# Nanobody mutations against a bacterial DUF427 domain-containing protein

Target: MAKIPSWIRPARENWTYHGQTRPPFAVPPEAGQESVWDYPRPPRIESDSREVVVSRNGIEIARTNRALRVLETASPPTYYLPPLDVRVDYLAEASGDSICEWKGLARYWSVALPDQRLLQNAAWSYEDPFEGCEQIAGYFSFYASLLECYVDGTRVKPQPGTIYGGWVTHEVVGPFKGESGSENW

Starting nanobody, numbered sequentially: QVQLVESGGGSVQAGGSLRLSCAASGSTISTYTMAWFRQAPGKGREGVAVIDKFSFYTDAVKGRFTISQDNAKNTLYLQMNSLKPEDTAMYYCAAISKGGHSILNLNYSFYDYWGQGTQVTVSS

Predicted starting complex, target first:
Amino acid sequence: MAKIPSWIRPARENWTYHGQTRPPFAVPPEAGQESVWDYPRPPRIESDSREVVVSRNGIEIARTNRALRVLETASPPTYYLPPLDVRVDYLAEASGDSICEWKGLARYWSVALPDQRLLQNAAWSYEDPFEGCEQIAGYFSFYASLLECYVDGTRVKPQPGTIYGGWVTHEVVGPFKGESGSENW
Amino acid sequence: QVQLVESGGGSVQAGGSLRLSCAASGSTISTYTMAWFRQAPGKGREGVAVIDKFSFYTDAVKGRFTISQDNAKNTLYLQMNSLKPEDTAMYYCAAISKGGHSILNLNYSFYDYWGQGTQVTVSS
């Protein structure tokens, strides 16, 4: 695990919403639903035993019942899949990095499938996450905007915003970070 | 949408300094995550620095370059010190709508808005 650099700490401290109080604009959840505004900051990591499948045009890239969900205020869950359940031979390392104040430095992967156009930057992983996020080390997460992603056989929808990779399922309600006007969420 | 125009490039001897500017119009840069990219001839476009509530740098420039922005002037800056010949490239200002401070990205494929670039040439 990586230590949290001192220059990251202000980013962790400068949030209005931490999941303790649902703001008035949040959609009230119905029975069987969760509000993303109830998710905590710092994020919580939870095991999810439901079947998760990632595919593209009939080619399965991943299948697992051992996913992890990362839950952070205002965002739909991001799903992290264990590497042994991912066809890593379909992944090519992409150039460029990103940094998350909670998870650390992300590495990006393109999806290269037989006889298909390269899907640039369709996945990411944290090889050496910050303290508190160790569980996702080496796990892969996938953009539902580029790949066909399923939870319990139901196709998910992508989180709004091109840099976010949350998966919207019927069980979560927003509004979601990445929507217009969400700069401070 | 936001329009971006870079300036401040030029030729400099190794060890020298330059300050690049990126003037934004059409939108307020405080609503964007702002970044600098560079491209040497025959090479891919690579991330240099990105700023939101904090700054993130590629390893090659860490400690030598400083990204900053002045919201009152709607301008992004790159202060480049201790320049090396390998810093020779076309430098581009880039923006994506602010998604918060959880992700600062140096991957060019995520950026929606680009300037036309300013050339930096560092001679030995």

All structures and effects on binding here are computed predictions, not measurements.

Mutant 1. In the binder's CDR3, Asn107 hydrogen-bonds to the target's Asn121 and Ser95 backbone and touches Gly96. What does N107V do? Prediction: binding improves, and this becomes the baseline. Valine gives up those bonds but rests against target Gly96, Tyr108 and Asn121, suggesting that compact nonpolar packing is worth more here.

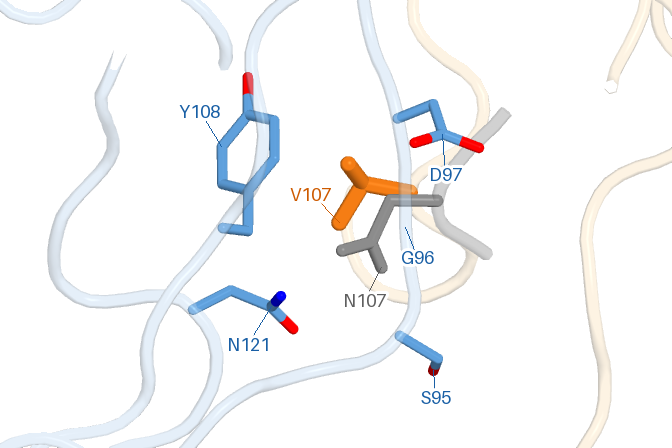
N107V near target Ser95, Gly96, Tyr108 and Asn121, with the old side chain gray, the new orange and the target blue. The close-ups each come from a single predicted structure, whose polar contacts are dashed; the text goes by what most predictions agree on, which may be fewer bonds.

Mutant 2. Binder Val107 now contacts target Gly96, Tyr108 and Asn121. What follows from V107L? Prediction: binding is greatly impaired, so valine stays. No reliable complex emerges; leucine may be too long for the space.

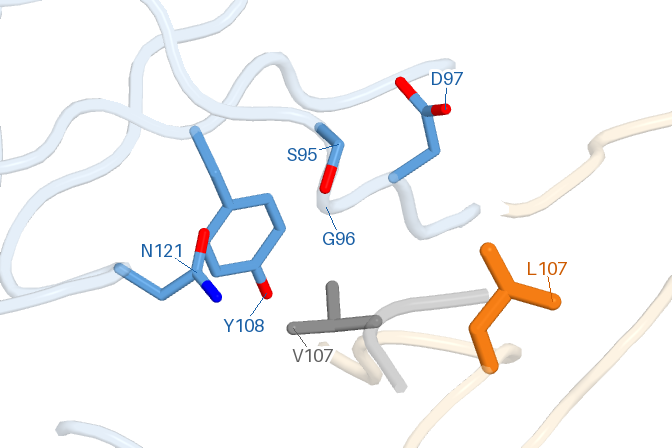
V107L near target Gly96, Tyr108 and Asn121.

Mutant 3. In CDR3, His101 touches target Ala11 and Trp15, while Phe110 lies against target Tyr108, Tyr143, Thr162 and Ile163. How do H101R and F110R fare together? Prediction: they impair binding and are dropped. The binding arrangement becomes uncertain. Charged side chains may suit these largely nonpolar neighbors poorly, but neither mutation can be singled out.

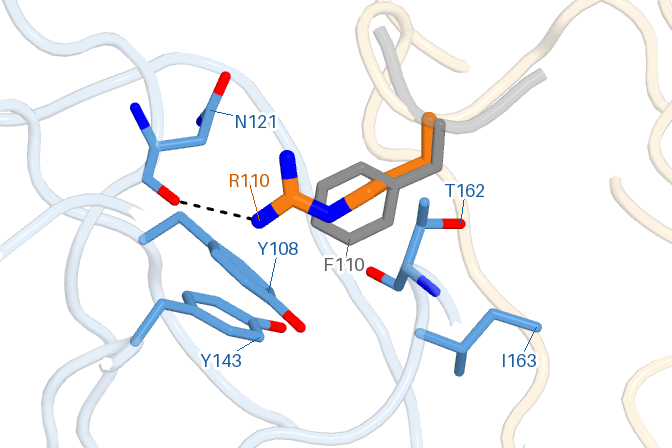
F110R near target Tyr108, Tyr143, Thr162 and Ile163.

Mutant 4. With binder Phe110 on that same target patch, what is the effect of F110M? Prediction: binding is essentially unchanged, and phenylalanine stays. Methionine retains only target Tyr143 and Ile163, and binder Asn105 loses its hydrogen bond to target Tyr108. A flexible hydrophobic chain apparently can stand in for the ring.

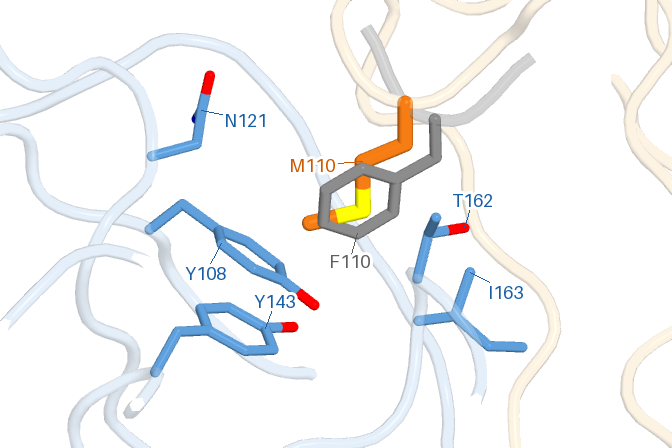
F110M near target Tyr108, Tyr143 and Ile163.

Mutant 5. Phe56 in CDR2 covers target Asp97, Ser98, Ile99 and Leu105. What happens with F56D? Prediction: the mutation severely impairs binding and is discarded. The nanobody has no dependable placement. Aspartate probably removes hydrophobic cover from target Ile99 and Leu105 while bringing like charge toward Asp97.

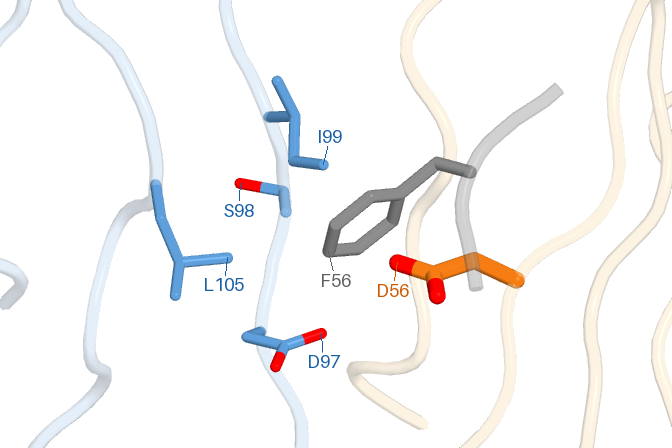
F56D near target Asp97, Ser98, Ile99 and Leu105.

Mutant 6. Gly100 in CDR3 only grazes target Tyr164, Lys177 and Glu183. How does G100P compare? Prediction: binding is impaired, so glycine remains. The modelled complex is too uncertain to interpret. Proline restricts the backbone and lacks an amide hydrogen, either of which could disturb this loop.

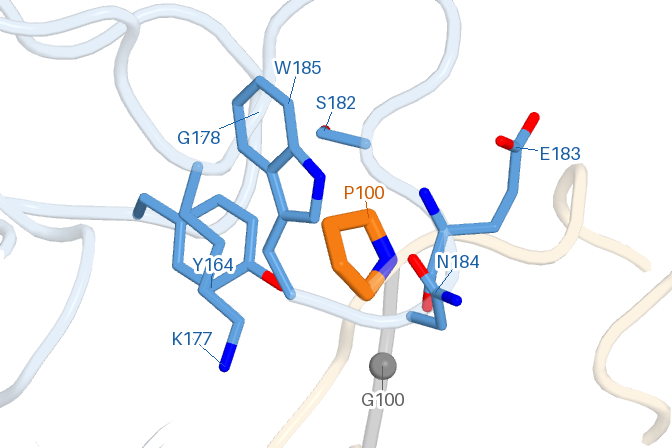
G100P near target Tyr164, Lys177 and Glu183.

Mutant 7. Leu106 in CDR3 pairs with target Asp97 through a backbone-to-backbone hydrogen bond. What does L106Y do? Prediction: it sharply impairs binding and is not kept. No credible docking results. The original backbone contact does not explain this; perhaps leucine's shape supports the loop itself.

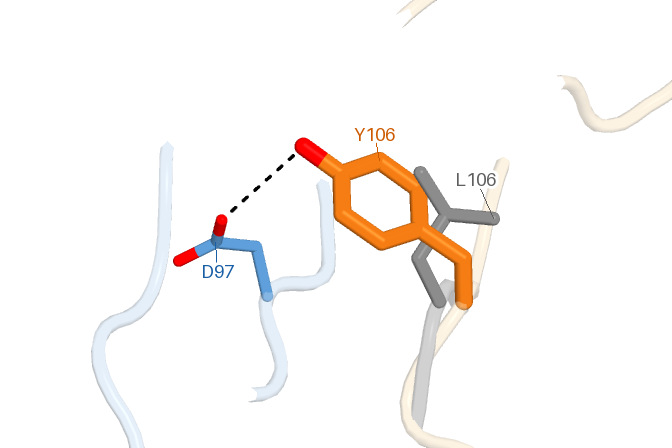
L106Y near target Asp97.

Mutant 8. Binder Gly100 skims target Tyr164, Lys177 and Glu183, and binder Leu106 bonds to target Asp97. What about G100L with L106M? Prediction: the pair impairs binding, and the baseline stands. The complex is again poorly defined. Either mutation could upset the loop's shape, and their effects cannot be separated.

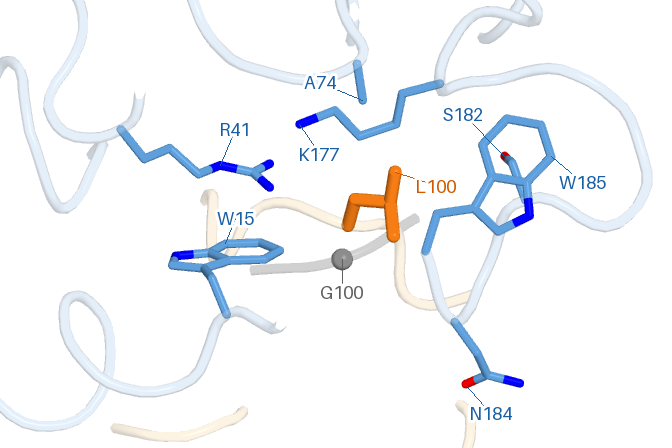
G100L near target Trp15, Arg41, Lys177 and Trp185.

Mutant 9. Asn105 in CDR3 touches target Ser98 and Ile163 and hydrogen-bonds to target Tyr108. What comes of N105T? Prediction: binding improves, giving a new baseline. Threonine hydrogen-bonds to target Ser98 instead and still meets Ile163, as does binder Ile103. Its hydroxyl and methyl groups seem to suit this mixed polar and nonpolar spot.

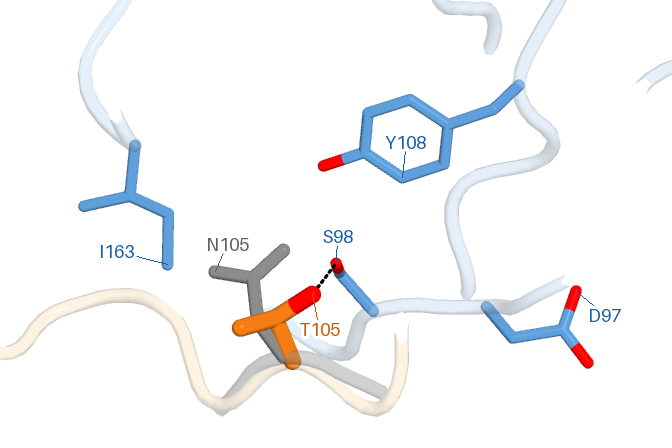
N105T near target Ser98, Tyr108 and Ile163.

Mutant 10. Ile103 in CDR3 leans on target Ile163. How does I103L fare? Prediction: there is no appreciable change in binding, so isoleucine stays. Leucine keeps target Ile163 and also reaches Ser98 and Cys100. Either hydrophobic shape seems adequate, and extra contacts need not bring a gain.

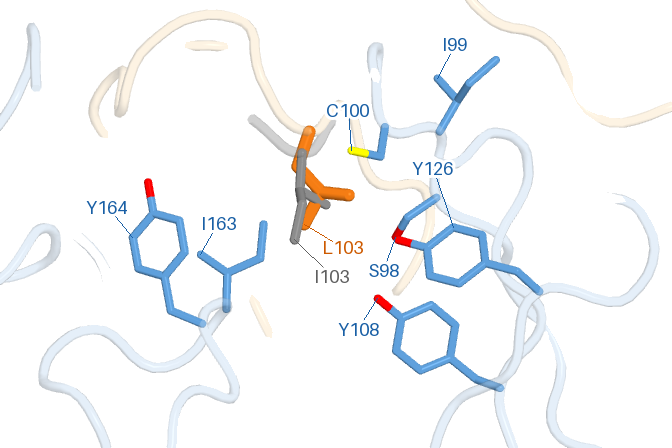
I103L near target Ser98, Cys100 and Ile163.

Mutant 11. Phe54 in CDR2 sits against the target's helical Trp7, Ile8 and Ala11 and its strand residue Ile99. What is the effect of F54Y? Prediction: it improves binding and joins the baseline. Tyrosine keeps the same neighbors, and binder His101 now touches target Ile163. The ring's contacts do not explain the gain, though the added hydroxyl could favor nearby polar groups.

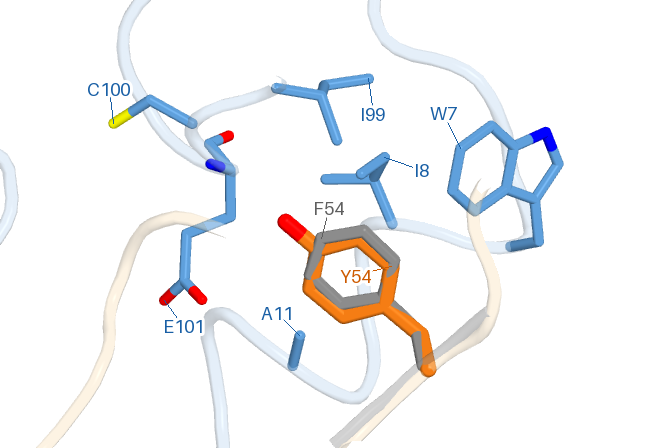
F54Y near target Trp7, Ile8, Ala11, Ile99 and Glu101.

Mutant 12. In this baseline, binder Val107 contacts target Gly96, Asp97, Tyr108 and Asn121. What follows from V107T? Prediction: binding is strongly impaired, and valine is retained. Threonine hydrogen-bonds to the target's Asp97 backbone but leaves Tyr108. Elsewhere, binder Gly100 and His101 lose their bonds to target Lys177 and Tyr164, respectively. Since threonine is about valine's size, its hydroxyl may be pulling the loop out of position.

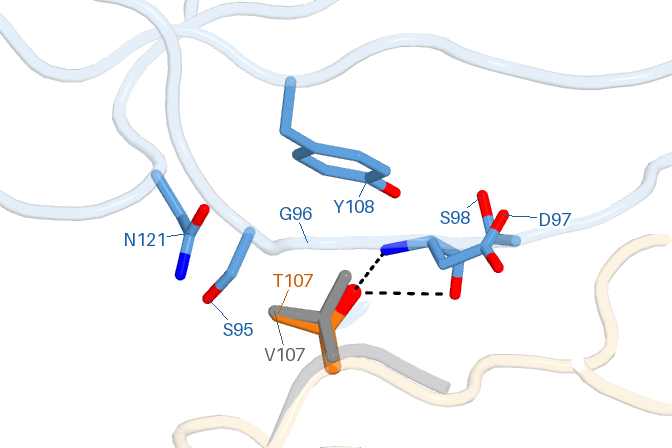
V107T near target Gly96, Asp97, Tyr108 and Asn121.

Mutant 13. Binder Phe56 rests on target Asp97, Ser98, Ile99 and Leu105. What happens with F56W? Prediction: binding stays about level, and the baseline is unchanged. Tryptophan covers the same residues. Binder Leu104 gains contact with target Trp7, while binder Tyr54 loses target Ile8 and Ile99, so the larger ring may simply trade packing between sites.

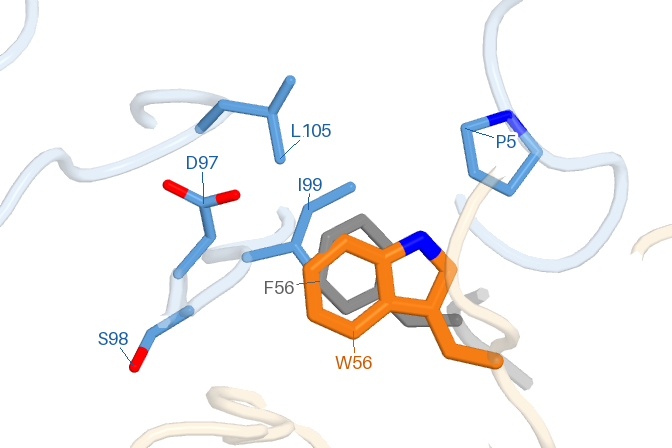
F56W near target Asp97, Ser98, Ile99 and Leu105.

Mutant 14. Binder Leu106 meets target Asp97 through its backbone. What does L106G do? Prediction: binding is heavily impaired, so leucine stays. The bond to target Asp97 survives, but binder Ser102 loses its backbone pairing with target Glu101. Together with L106Y, this suggests that leucine's particular shape helps hold CDR3 against the target strand.

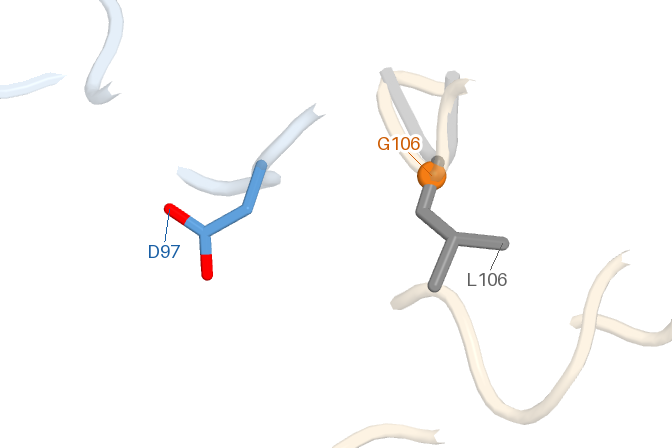
L106G near target Asp97.

Mutant 15. With F54Y in place, binder Ile103 touches target Cys100 and Ile163. How does I103L fare in this setting? Prediction: the effect on binding is negligible, and isoleucine remains. Leucine adds target Ser98, while other contacts lapse, including binder Gly100's bond to target Lys177. Gains and losses may offset each other.

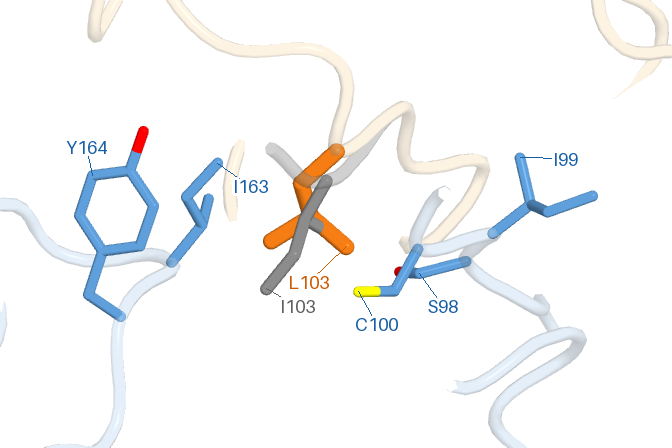
I103L near target Ser98, Cys100, Ile163 and Tyr164.

Mutant 16. In CDR3, Lys98 brushes target Glu183, and the Gly99 backbone hydrogen-bonds to target Tyr164. What comes of K98P with G99S? Prediction: together they improve binding and are carried forward. Proline nestles against target Gly178, Ser182 and Glu183, while serine lightly touches the last two. Backbone bonds from binder position 99 to target Tyr164 and from binder Gly100 to target Glu183 disappear. Added packing or a stiffer loop may compensate, but neither mutation can be credited alone.

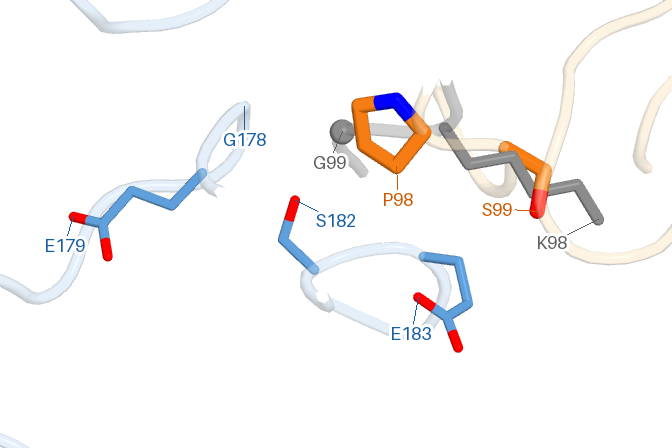
K98P and G99S near target Gly178, Glu179, Ser182 and Glu183, with the old binder laid onto the new pose.

The best design combines F54Y, K98P, G99S, N105T and V107 in place of the original Asn107. Its interface is confidently modelled, and it is predicted to bind far better than the starting nanobody.

Final sequence: QVQLVESGGGSVQAGGSLRLSCAASGSTISTYTMAWFRQAPGKGREGVAVIDKYSFYTDAVKGRFTISQDNAKNTLYLQMNSLKPEDTAMYYCAAISPSGHSILTLVYSFYDYWGQGTQVTVSS

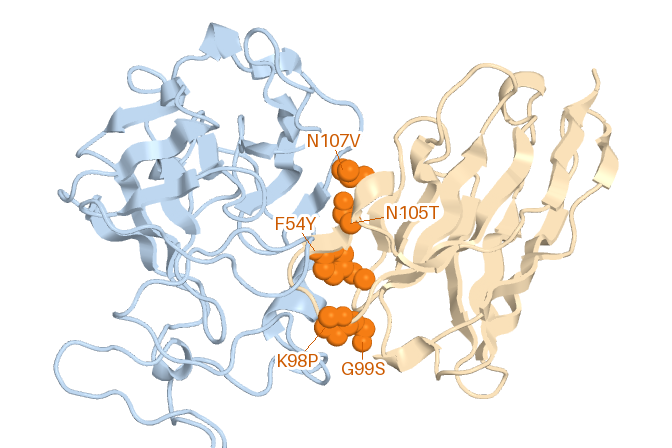
The final complex, with the target pale blue, the binder pale orange and side chains that differ from the start as orange spheres.

What does this target want from a binder? The predictions favor a CDR3 whose Ser102, Leu104 and Leu106 pair through their backbones with target Glu101, Ile99 and Asp97, respectively. Around that core, they favor leucine at binder position 106, small nonpolar valine at 107 against target Tyr108, and threonine at 105 bonding to target Ser98. Hydrophobic side chains suit the area around target Ile163: isoleucine or leucine at binder position 103, and phenylalanine or methionine at 110. Pro98 with Ser99 is favored as a pair, alongside Gly100.

In CDR2, the predictions favor aromatic rings: phenylalanine or tryptophan at 56 over target Ile99 and Leu105, and tyrosine at 54 against the target helix. In the final model, that tyrosine also hydrogen-bonds to the backbone of target Ile99 and Glu101.

They weigh against aspartate at binder position 56, proline at 100, tyrosine or glycine at 106, and leucine or threonine at 107. H101R with F110R and G100L with L106M are disfavored as pairs.